# Reshaping a minibinder for a VOC domain protein

A tryptophan on a short helix, just ahead of a proline-rich loop, is the landmark of this binding site. The target is a VOC domain-containing protein from Acidobacteriota, possibly a single domain of it, and the binder is a helical minibinder of 69 residues. All structures and effects described here come from computation rather than experiment.

Target sequence: MADFLVPTHGTICWHELASRDLEAAKAFYKEMFGWELAKSNVSPVAYDEIHIGGRAVGGMMAIDESWGPEPPPSNWTAYIAVENADETAEAIKANGGTVNHGPFDAPGVGRIVLCSDPCGAHFALIQFAAG

Starting binder sequence: SKTLQEYLEELAELMGLSPGQTIALNLIMGYQAERDDEKAEEAAREAVEEYKKTKDPEAVGEVLRRYAQ

Modelled complex:
């Protein structure tokens, strides 16, 4: 993700797994596909980067009690790069989609919106920081 | 909101979170804020204070879980 040009509007640029049992999920994907998983050891939020062929392509994160009493089921979310997260979120709502969370800023990364399409599939928008 | 976002920014900076961890923290706290914005802000404020006091990521996690109830 770092060291590349900002992806073109509409590009699927990142993939995130949120899992109700992160350790079991890590074991499964490693066994099935040989993914390299890079863990950070300074976070209260468990997060592993997925590396394939030496490239970071996504991440895995835990769903636990910090998500609240009714957390979502385990899921994958595709992140779609956009030029303007706020404008795209409004367009999504106008075209039958739903904005479930955000827009909100992830400092140093960009502005993110969690969305659903009109048929209930979840995806995310990311507007990379201009700098 | 400006206050929740400011606390999350401070927490991520203090703990040296990676970009992925920063996104994960914001997703979790955004989810909490949709249920109760004031409570989510309080959680983030207490998480910052807990890390300053203990320098213990586990203790920060306990704060976030407690407020999620």
């Amino acid at each position: 993700m770092a060291d590349f040009l900002v992806p073109t509007h509409g590009t699927i640029c990142w993939h995130e797994l949120a899992s109700r049992d992160l350790e079991a999920a890590k074991a499964f994907y490693k066994e099935m596909f040989g993914w390299e998983l890079a863990k950070s050891n300074v976070s209260p939020v468990a997060y592993d980067e997925i590396h394939i062929g030496g490239r970071a392509v996504g991440g895995m994160m835990a769903i636990d009690e910090s998500w609240g009493p009714e957390p979502p089921p385990s899921n994958w979310t595709a992140y779609i790069a956009v030029e303007n997260a706020d404008e795209t979120a409004e367009a999504i709502k106008a075209n039958g989609g739903t904005v479930n969370h955000g827009p909100f800023d992830a400092p140093g990364v960009g502005r993110i919106v969690l969305c659903s399409d009109p048929c209930g599939a979840h995806f995310a928008l990311i507007q990379f920081a201009a700098g | 909101s400006k206050t929740l976002q400011e606390y999350l920014e401070e927490l991520a900076e203090l703990m040296g979170l990676s970009p992925g961890q920063t996104i994960a923290l914001n997703l979790i706290m955004g989810y909490q804020a949709e249920r109760d914005d004031e409570k989510a802000e309080e959680a983030a404020r207490e998480a910052v204070e807990e890390y300053k006091k203990t320098k213990d990521p586990e203790a920060v996690g306990e704060v976030l879980r407690r407020y999620a109830q």

The binder's second helix lies across the site, reaching target Val45, Met61, Trp67 and Phe104, while its first and fourth helices touch the edges. Each mutant is made from the best design so far and compared with it, and its substitutions are carried forward only if it takes that design's place.

## Leu8Ile + Glu9Asn

Does Leu8Ile + Glu9Asn make this a better binder? Yes, it is predicted to, and the mutant becomes the best design so far. Binder position 8, in the first helix, has no lasting hold on the target with either side chain, and Asn9 gives up the contact Glu9 had with target Pro107. Other contacts also fade, so the interface does not explain the gain.

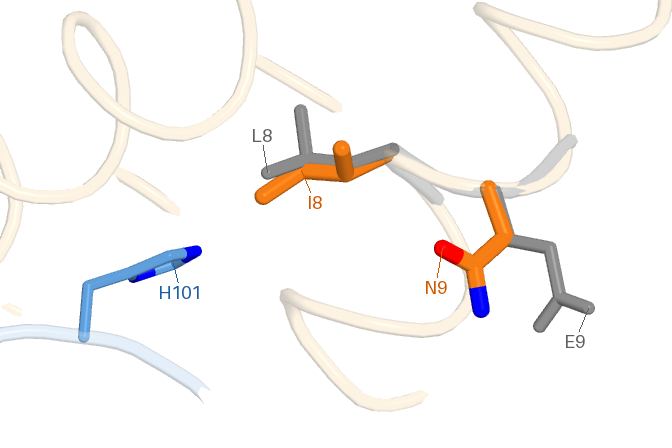
Leu8Ile + Glu9Asn near target His101, with the old binder laid onto the new pose, old side chains in gray, new ones in orange and target residues in blue. In every panel, a dashed line is a polar contact in that particular model; the description keeps to bonds found in a majority of the models.

## Ile23Tyr + Pro57Leu

Is predicted binding lower or higher after Ile23Tyr + Pro57Leu? Far lower, and the mutant cannot be placed reliably on the target. Binder Ile23, in the second helix, had nestled against target Phe104 and Ile112, while Pro57, in the fourth, only grazed target Pro44. Tyrosine may be too bulky for that hydrophobic spot, though losing the proline could also alter the binder's fold.

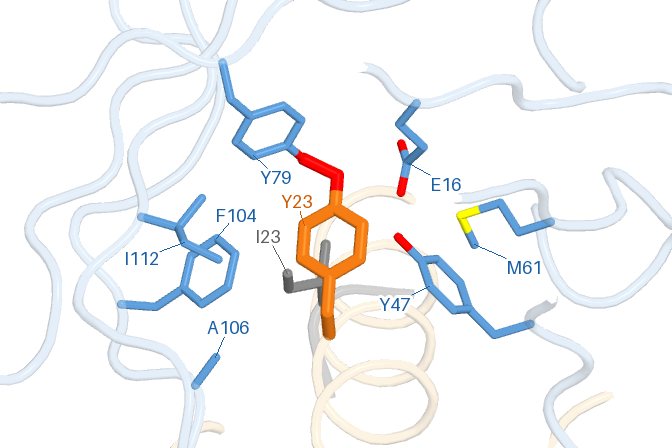
Ile23Tyr among target residues including Tyr79, Phe104 and Ile112.

## Ile8Phe + Met15Phe

Would Ile8Phe + Met15Phe disrupt binding? Yes, severely in the prediction, which again finds no dependable binding position. Both sit in the binder's first helix, where Ile8 stayed clear of the target and Met15 just brushed target Pro44. With so little interface to lose, the rings may instead be upsetting the binder's own packing.

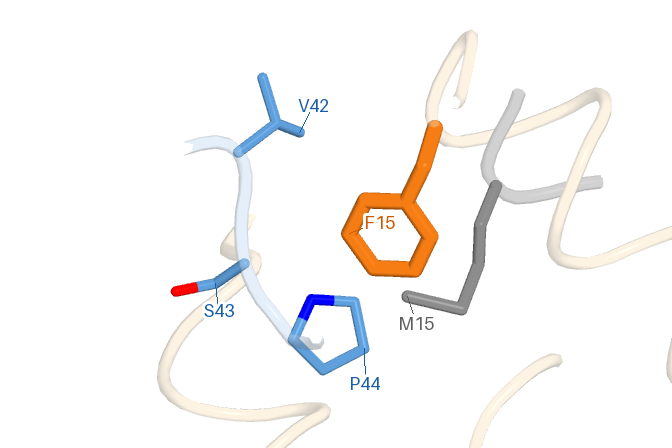
Met15Phe beside target Val42, Ser43 and Pro44.

## Leu17Trp + Leu27Asp

What does Leu17Trp + Leu27Asp mean for binding? A large predicted reduction. Trp17, in a binder loop, finds new contacts with target Pro44 and Val45. In the middle of the second helix, however, Leu27 had rested against target Met61, Trp67 and Leu114. Asp27 keeps only Met61 and brings a negative charge close to target Glu16, a repulsion that plausibly drives the loss.

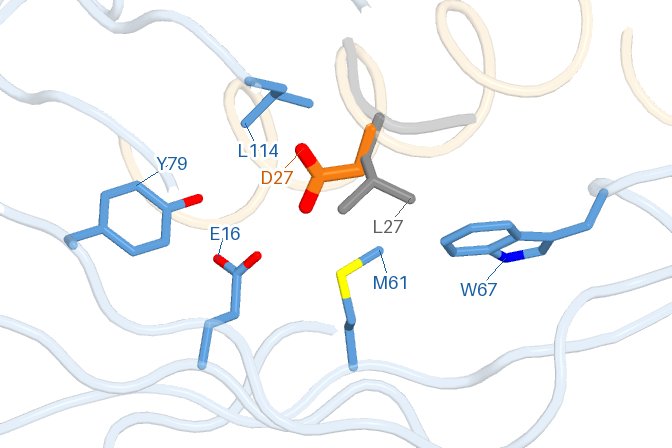
Leu27Asp with target Glu16, Met61, Trp67 and Leu114.

## Gly20Ala + Leu64Phe

Does Gly20Ala + Leu64Phe improve the binder? No, it is predicted to be no different. Binder Ala20 firms up a faint contact with target Tyr47, and Phe64, in the fourth helix, reaches target Pro44 where leucine had skimmed target Ser66. Added contact does not always bring a benefit.

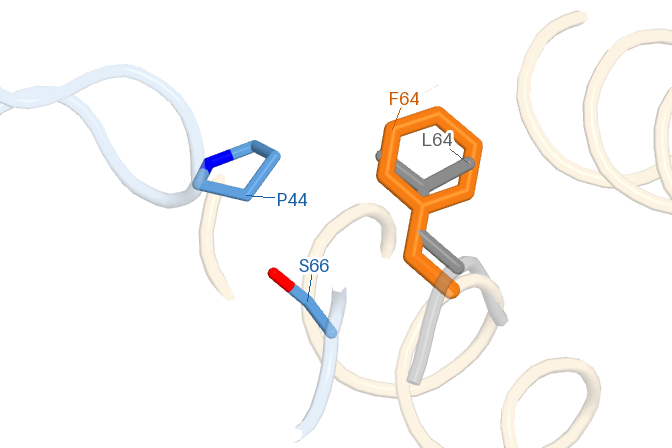
Leu64Phe with target Pro44 and Ser66.

## Asn26Tyr + Tyr31Arg

Is binding expected to fall or rise after Asn26Tyr + Tyr31Arg? To fall. Binder Asn26 had hydrogen-bonded to target His101. Tyr26 leaves that histidine, stays against target Phe104 and bonds to the backbone of target Asp105. Arg31 still meets target Trp67 and Pro72, but a flexible, charged chain probably suits those rings less well than tyrosine's flat face. Either substitution could be responsible.

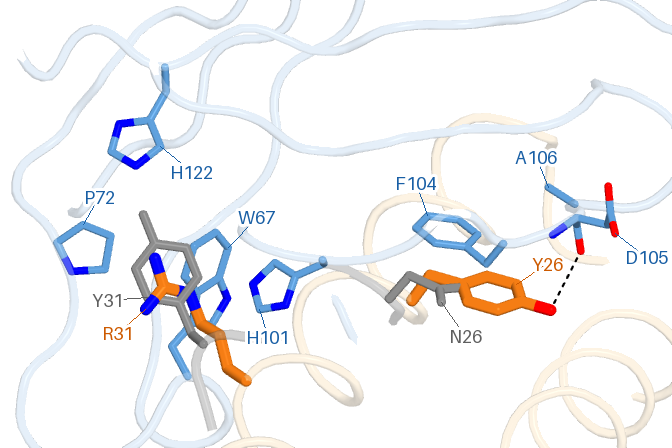
Asn26Tyr + Tyr31Arg with target Trp67, Pro72, His101, Phe104 and Asp105.

## Ala24Lys + Asn26His + Leu27Lys

Would Ala24Lys + Asn26His + Leu27Lys disrupt binding? No, it enhances predicted binding, and this becomes the best design so far. Binder Lys27 forms a salt bridge with target Glu16 and a hydrogen bond with target Thr77, while keeping leucine's contacts with target Met61 and Leu114. Lys24 retains alanine's contacts with target Val45 and Met61 and adds bonds to the backbone of target Pro44 and Ala46. His26 preserves the bond to target His101.

Lysine is a greasy stalk with a charged tip, so it can serve hydrophobic and polar neighbours at once. The contrast with Asp27 suggests that the charge facing target Glu16 matters, although no substitution here is tested alone.

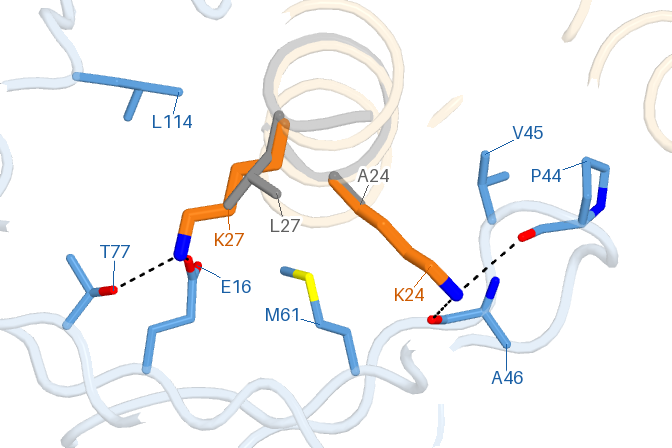
Ala24Lys and Leu27Lys with target Glu16, Val45, Ala46, Met61, Thr77 and Leu114.

## Lys24Met + Glu34Gly + Glu58Met

How does Lys24Met + Glu34Gly + Glu58Met affect binding? It is predicted to be unaltered. Binder Met24 loses the backbone hydrogen bonds but stays against target Val45 and Met61 and adds target Tyr47. Gly34 drops a marginal contact with target Asn100, and Met58 forfeits a hydrogen bond to target Ser43. These polar interactions seem dispensable, or else the new packing offsets them.

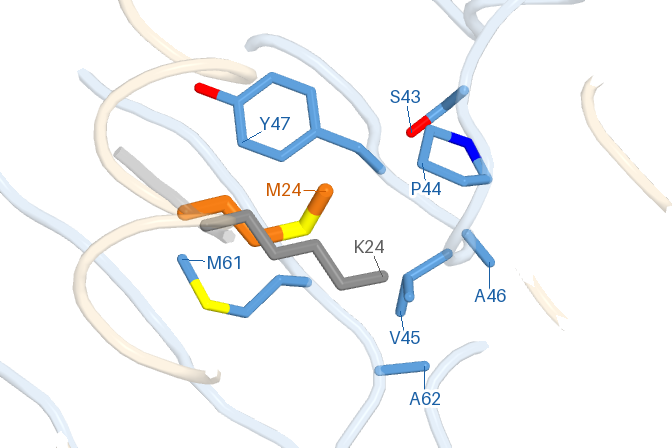
Lys24Met with target Val45, Ala46, Tyr47 and Met61.

## Arg35Pro + Ala68Trp

Does Arg35Pro + Ala68Trp make a better binder? No, a worse one by prediction. Binder Pro35 loses arginine's contact with target Pro69, and proline may distort the end of the second helix. Near the binder's C-terminus, Ala68 had sat against target Ser66, whereas the much larger Trp68 lies over target Gly68 and Pro69, perhaps a poorer fit.

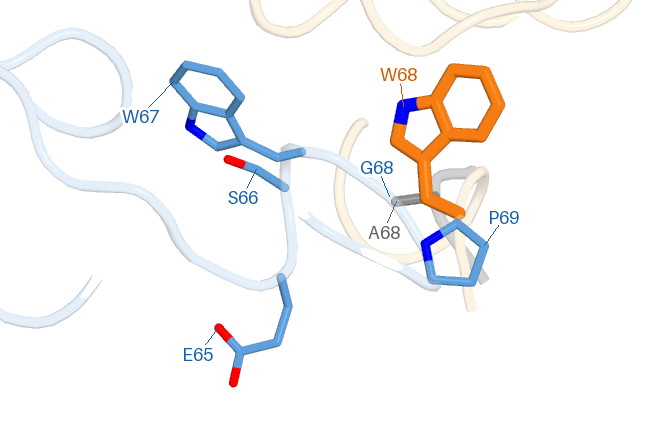
Ala68Trp with target Ser66, Gly68 and Pro69.

## Leu25Val + Arg35Gln

Is predicted binding lower or higher after Leu25Val + Arg35Gln? Neither; it is essentially the same. The shorter binder Val25 hardly reaches target Val45, and Gln35 lets go of target Pro69. Neither original contact appears essential, so losing Pro69 is an unlikely explanation for the previous result.

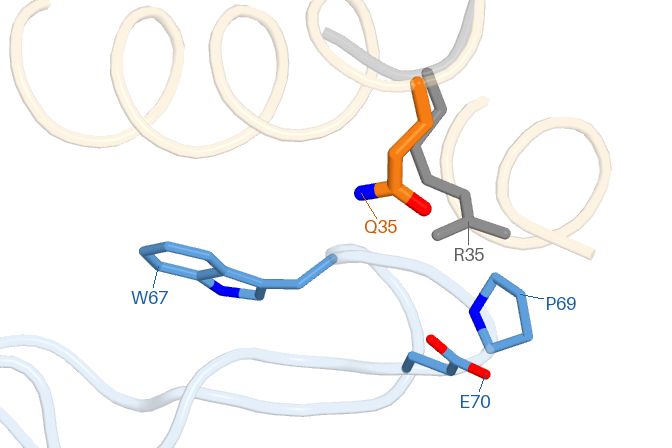
Arg35Gln near target Trp67, Pro69 and Glu70.

## Leu4Ala + Glu58Asn

Would Leu4Ala + Glu58Asn disrupt binding? Yes, predicted binding weakens. Binder Ala4 no longer reaches target His101, and Asn58 trades the hydrogen bond to target Ser43 for a glancing touch. Yet both interactions also vanished in the mutant carrying Glu58Met without evident cost, so their loss alone does not explain this result.

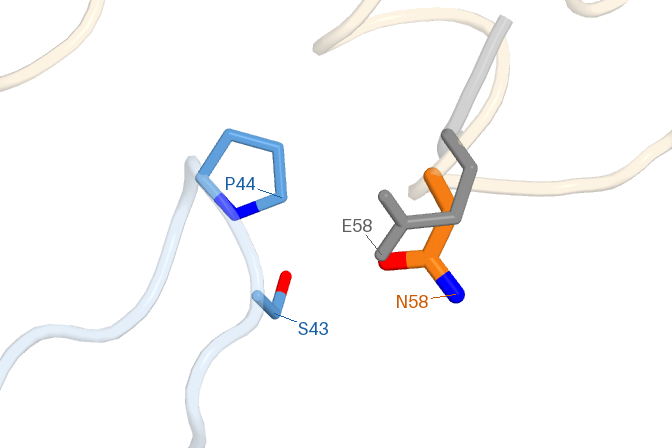
Glu58Asn beside target Ser43 and Pro44.

## Gly30Val + Tyr31Phe

What is the consequence of Gly30Val + Tyr31Phe? Reduced binding is predicted. Binder Phe31 keeps the ring contacts with target Trp67, Pro71 and Pro72, but lacks the hydroxyl that bonded to the backbone of target Glu70. Val30 presses on target His101, which glycine scarcely met, and binder Leu4 loses touch with that histidine. Crowding, the missing bond or both may be at work.

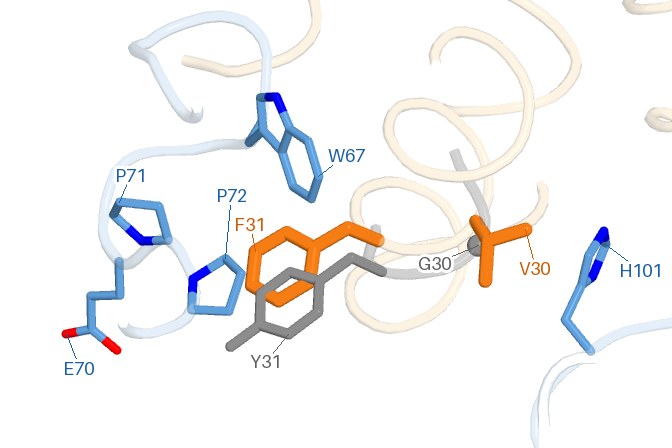
Gly30Val + Tyr31Phe with target Trp67, Glu70, Pro71, Pro72 and His101.

## Pro19Leu + Arg35Met

Does Pro19Leu + Arg35Met improve the binder? No, it is predicted to be worse. Binder Leu19 touches target Val109 just as proline did, and Met35 loses target Pro69, as glutamine did harmlessly. The contacts explain little, though proline may help by setting the start of the second helix.

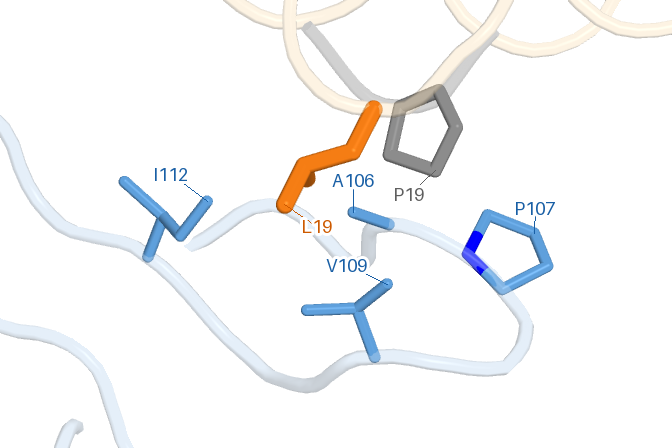
Pro19Leu near target Ala106, Pro107, Val109 and Ile112.

## His26Tyr + Tyr31Arg

Is computed binding lower or higher after His26Tyr + Tyr31Arg? Lower. Binder Tyr26 keeps target Phe104 but abandons target His101, as do binder Leu4 and Gln5. Arg31 bonds to the backbone of target Trp67 and Glu70 but misses target Pro71. This pairing has now fared poorly in two backgrounds, though the share of each substitution remains unknown.

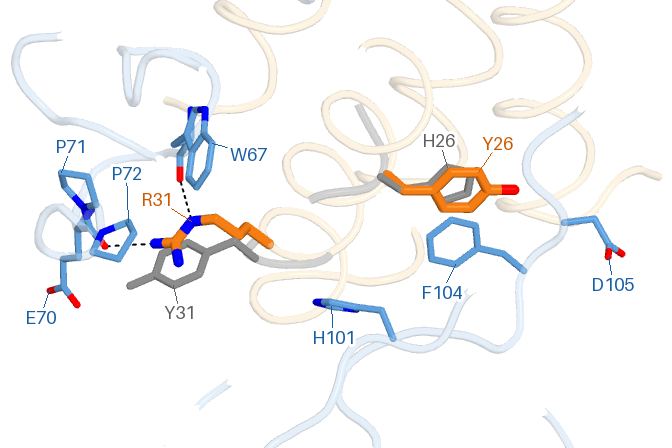
His26Tyr + Tyr31Arg with target Trp67, Glu70, Pro71, His101 and Phe104.

## Glu34Gln + Leu64Ile

Would Glu34Gln + Leu64Ile disrupt binding? No, predicted binding improves, making this the best design so far. Binder position 34 loses its charge but still only grazes target Asn100, while Ile64 stays in faint contact with target Ser66 and leaves target Pro44. Such small shifts do not account for the gain, which may arise within the binder.

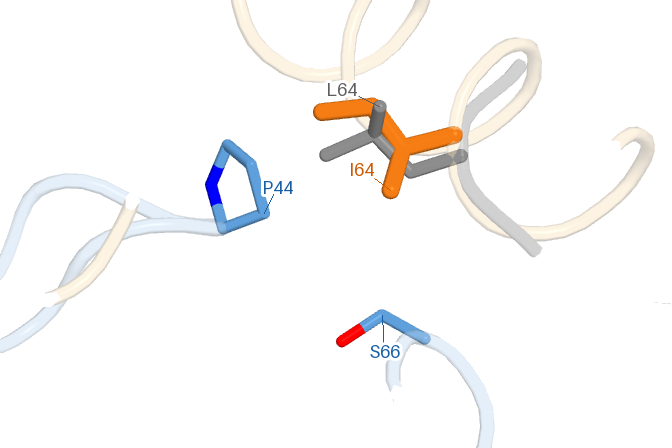
Leu64Ile near target Pro44 and Ser66.

## Gly30Glu + Gln32Arg

What does Gly30Glu + Gln32Arg do to binding? The prediction is a reduction. Binder Arg32 keeps glutamine's bond to the backbone of target Ser66 and adds contact with target Trp67. Glu30 pushes against target Asn100 and His101, and binder Leu4 again leaves His101. The echo of Gly30Val suggests that position 30 has little room for a side chain.

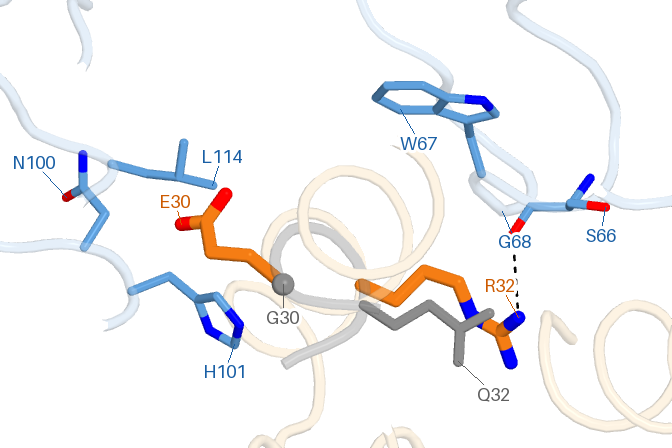
Gly30Glu + Gln32Arg with target Ser66, Trp67, Asn100 and His101.

## His26Asn + Gln32Met + Gln34Glu

Does His26Asn + Gln32Met + Gln34Glu make a better binder? No, predicted binding is about the same. Binder Asn26 matches histidine in bonding to target His101 and touching target Phe104. Met32 gives up the bond to target Ser66, and Glu34 remains on the fringe of target Asn100. Either asparagine or histidine seems to serve at position 26.

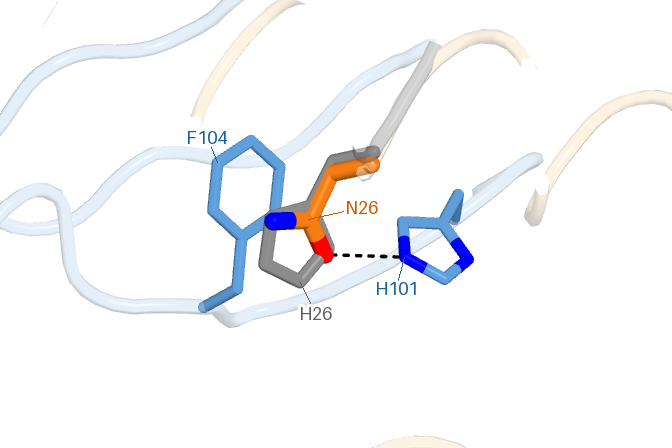
His26Asn with target His101 and Phe104.

## Lys24His + Arg35Lys

Is predicted binding lower or higher after Lys24His + Arg35Lys? Essentially unchanged. Binder His24 reproduces lysine's contacts with target Val45, Met61 and the Ala46 backbone, adding a bond to the backbone of target Ala62. Lys35 loses the bond arginine makes in this design to the backbone of target Trp67. Both positions appear to have some latitude.

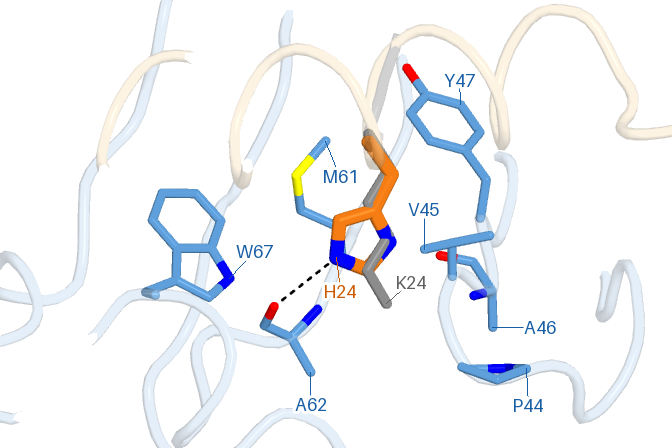
Lys24His with target Val45, Ala46, Met61 and Ala62.

## Ile23Met + Ala68Lys

Would Ile23Met + Ala68Lys disrupt binding? Yes, the predicted loss is large. Binder Met23 keeps target Ile112 but exchanges target Ala106 for Tyr79. Lys68 leaves target Ser66 for target Glu65 and Gly68. Each position has also been altered in another weakened mutant, so compact isoleucine, small alanine or both may be needed for a close fit.

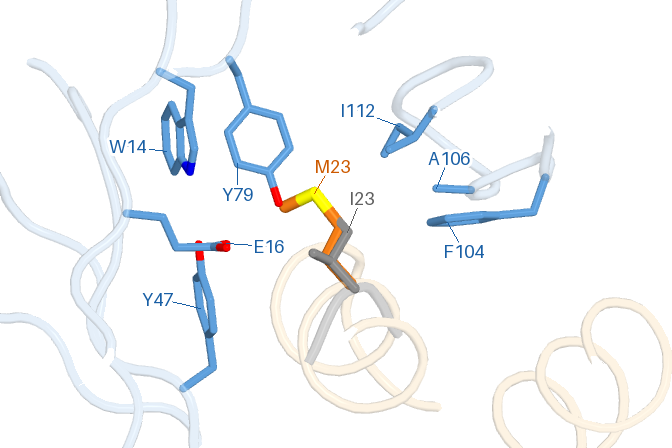
Ile23Met with target Tyr79, Ala106 and Ile112.

## The resulting design

The best design overall carries Leu8Ile + Glu9Asn + Ala24Lys + Asn26His + Leu27Lys + Glu34Gln + Leu64Ile. It is predicted to bind far better than the starting binder, with a confidently modelled interface.

Final binder sequence: SKTLQEYINELAELMGLSPGQTIKLHKIMGYQAQRDDEKAEEAAREAVEEYKKTKDPEAVGEVIRRYAQ

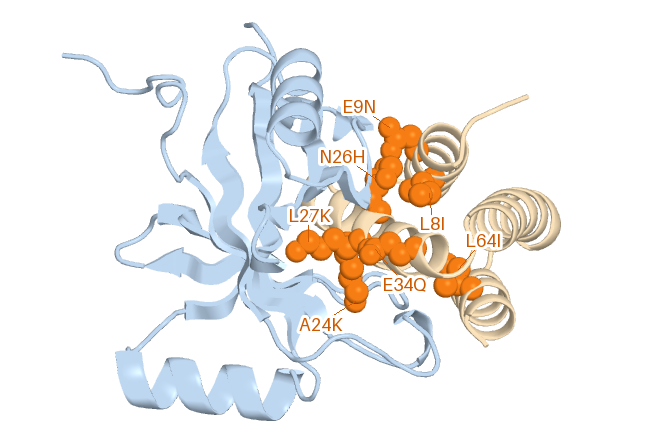
The whole final complex, with the target in pale blue, the binder in pale orange and side chains that differ from the start as orange spheres.

## What this target wants from a binder

The binder's second helix carries the interface. Although substitutions were always tested in groups, the predictions favor lysine at position 27, long enough to lie along target Met61 and Leu114 and positively charged to meet target Glu16. They favor isoleucine at 23 against target Ile112, histidine or asparagine at 26 to bond with target His101, and tyrosine at 31, with its ring on target Trp67 and Pro72 and its hydroxyl at the Glu70 backbone. Binder position 24 accepts lysine, methionine or histidine over target Val45 and Met61, while the contacts from 25, 32 and 35 look less critical.

The predictions argue against a negative charge at binder position 27, larger side chains in place of Gly30 or Ala68, and phenylalanines at 8 and 15 together. More tentatively, they favor keeping binder Leu4 and Pro19 and avoiding proline at 35.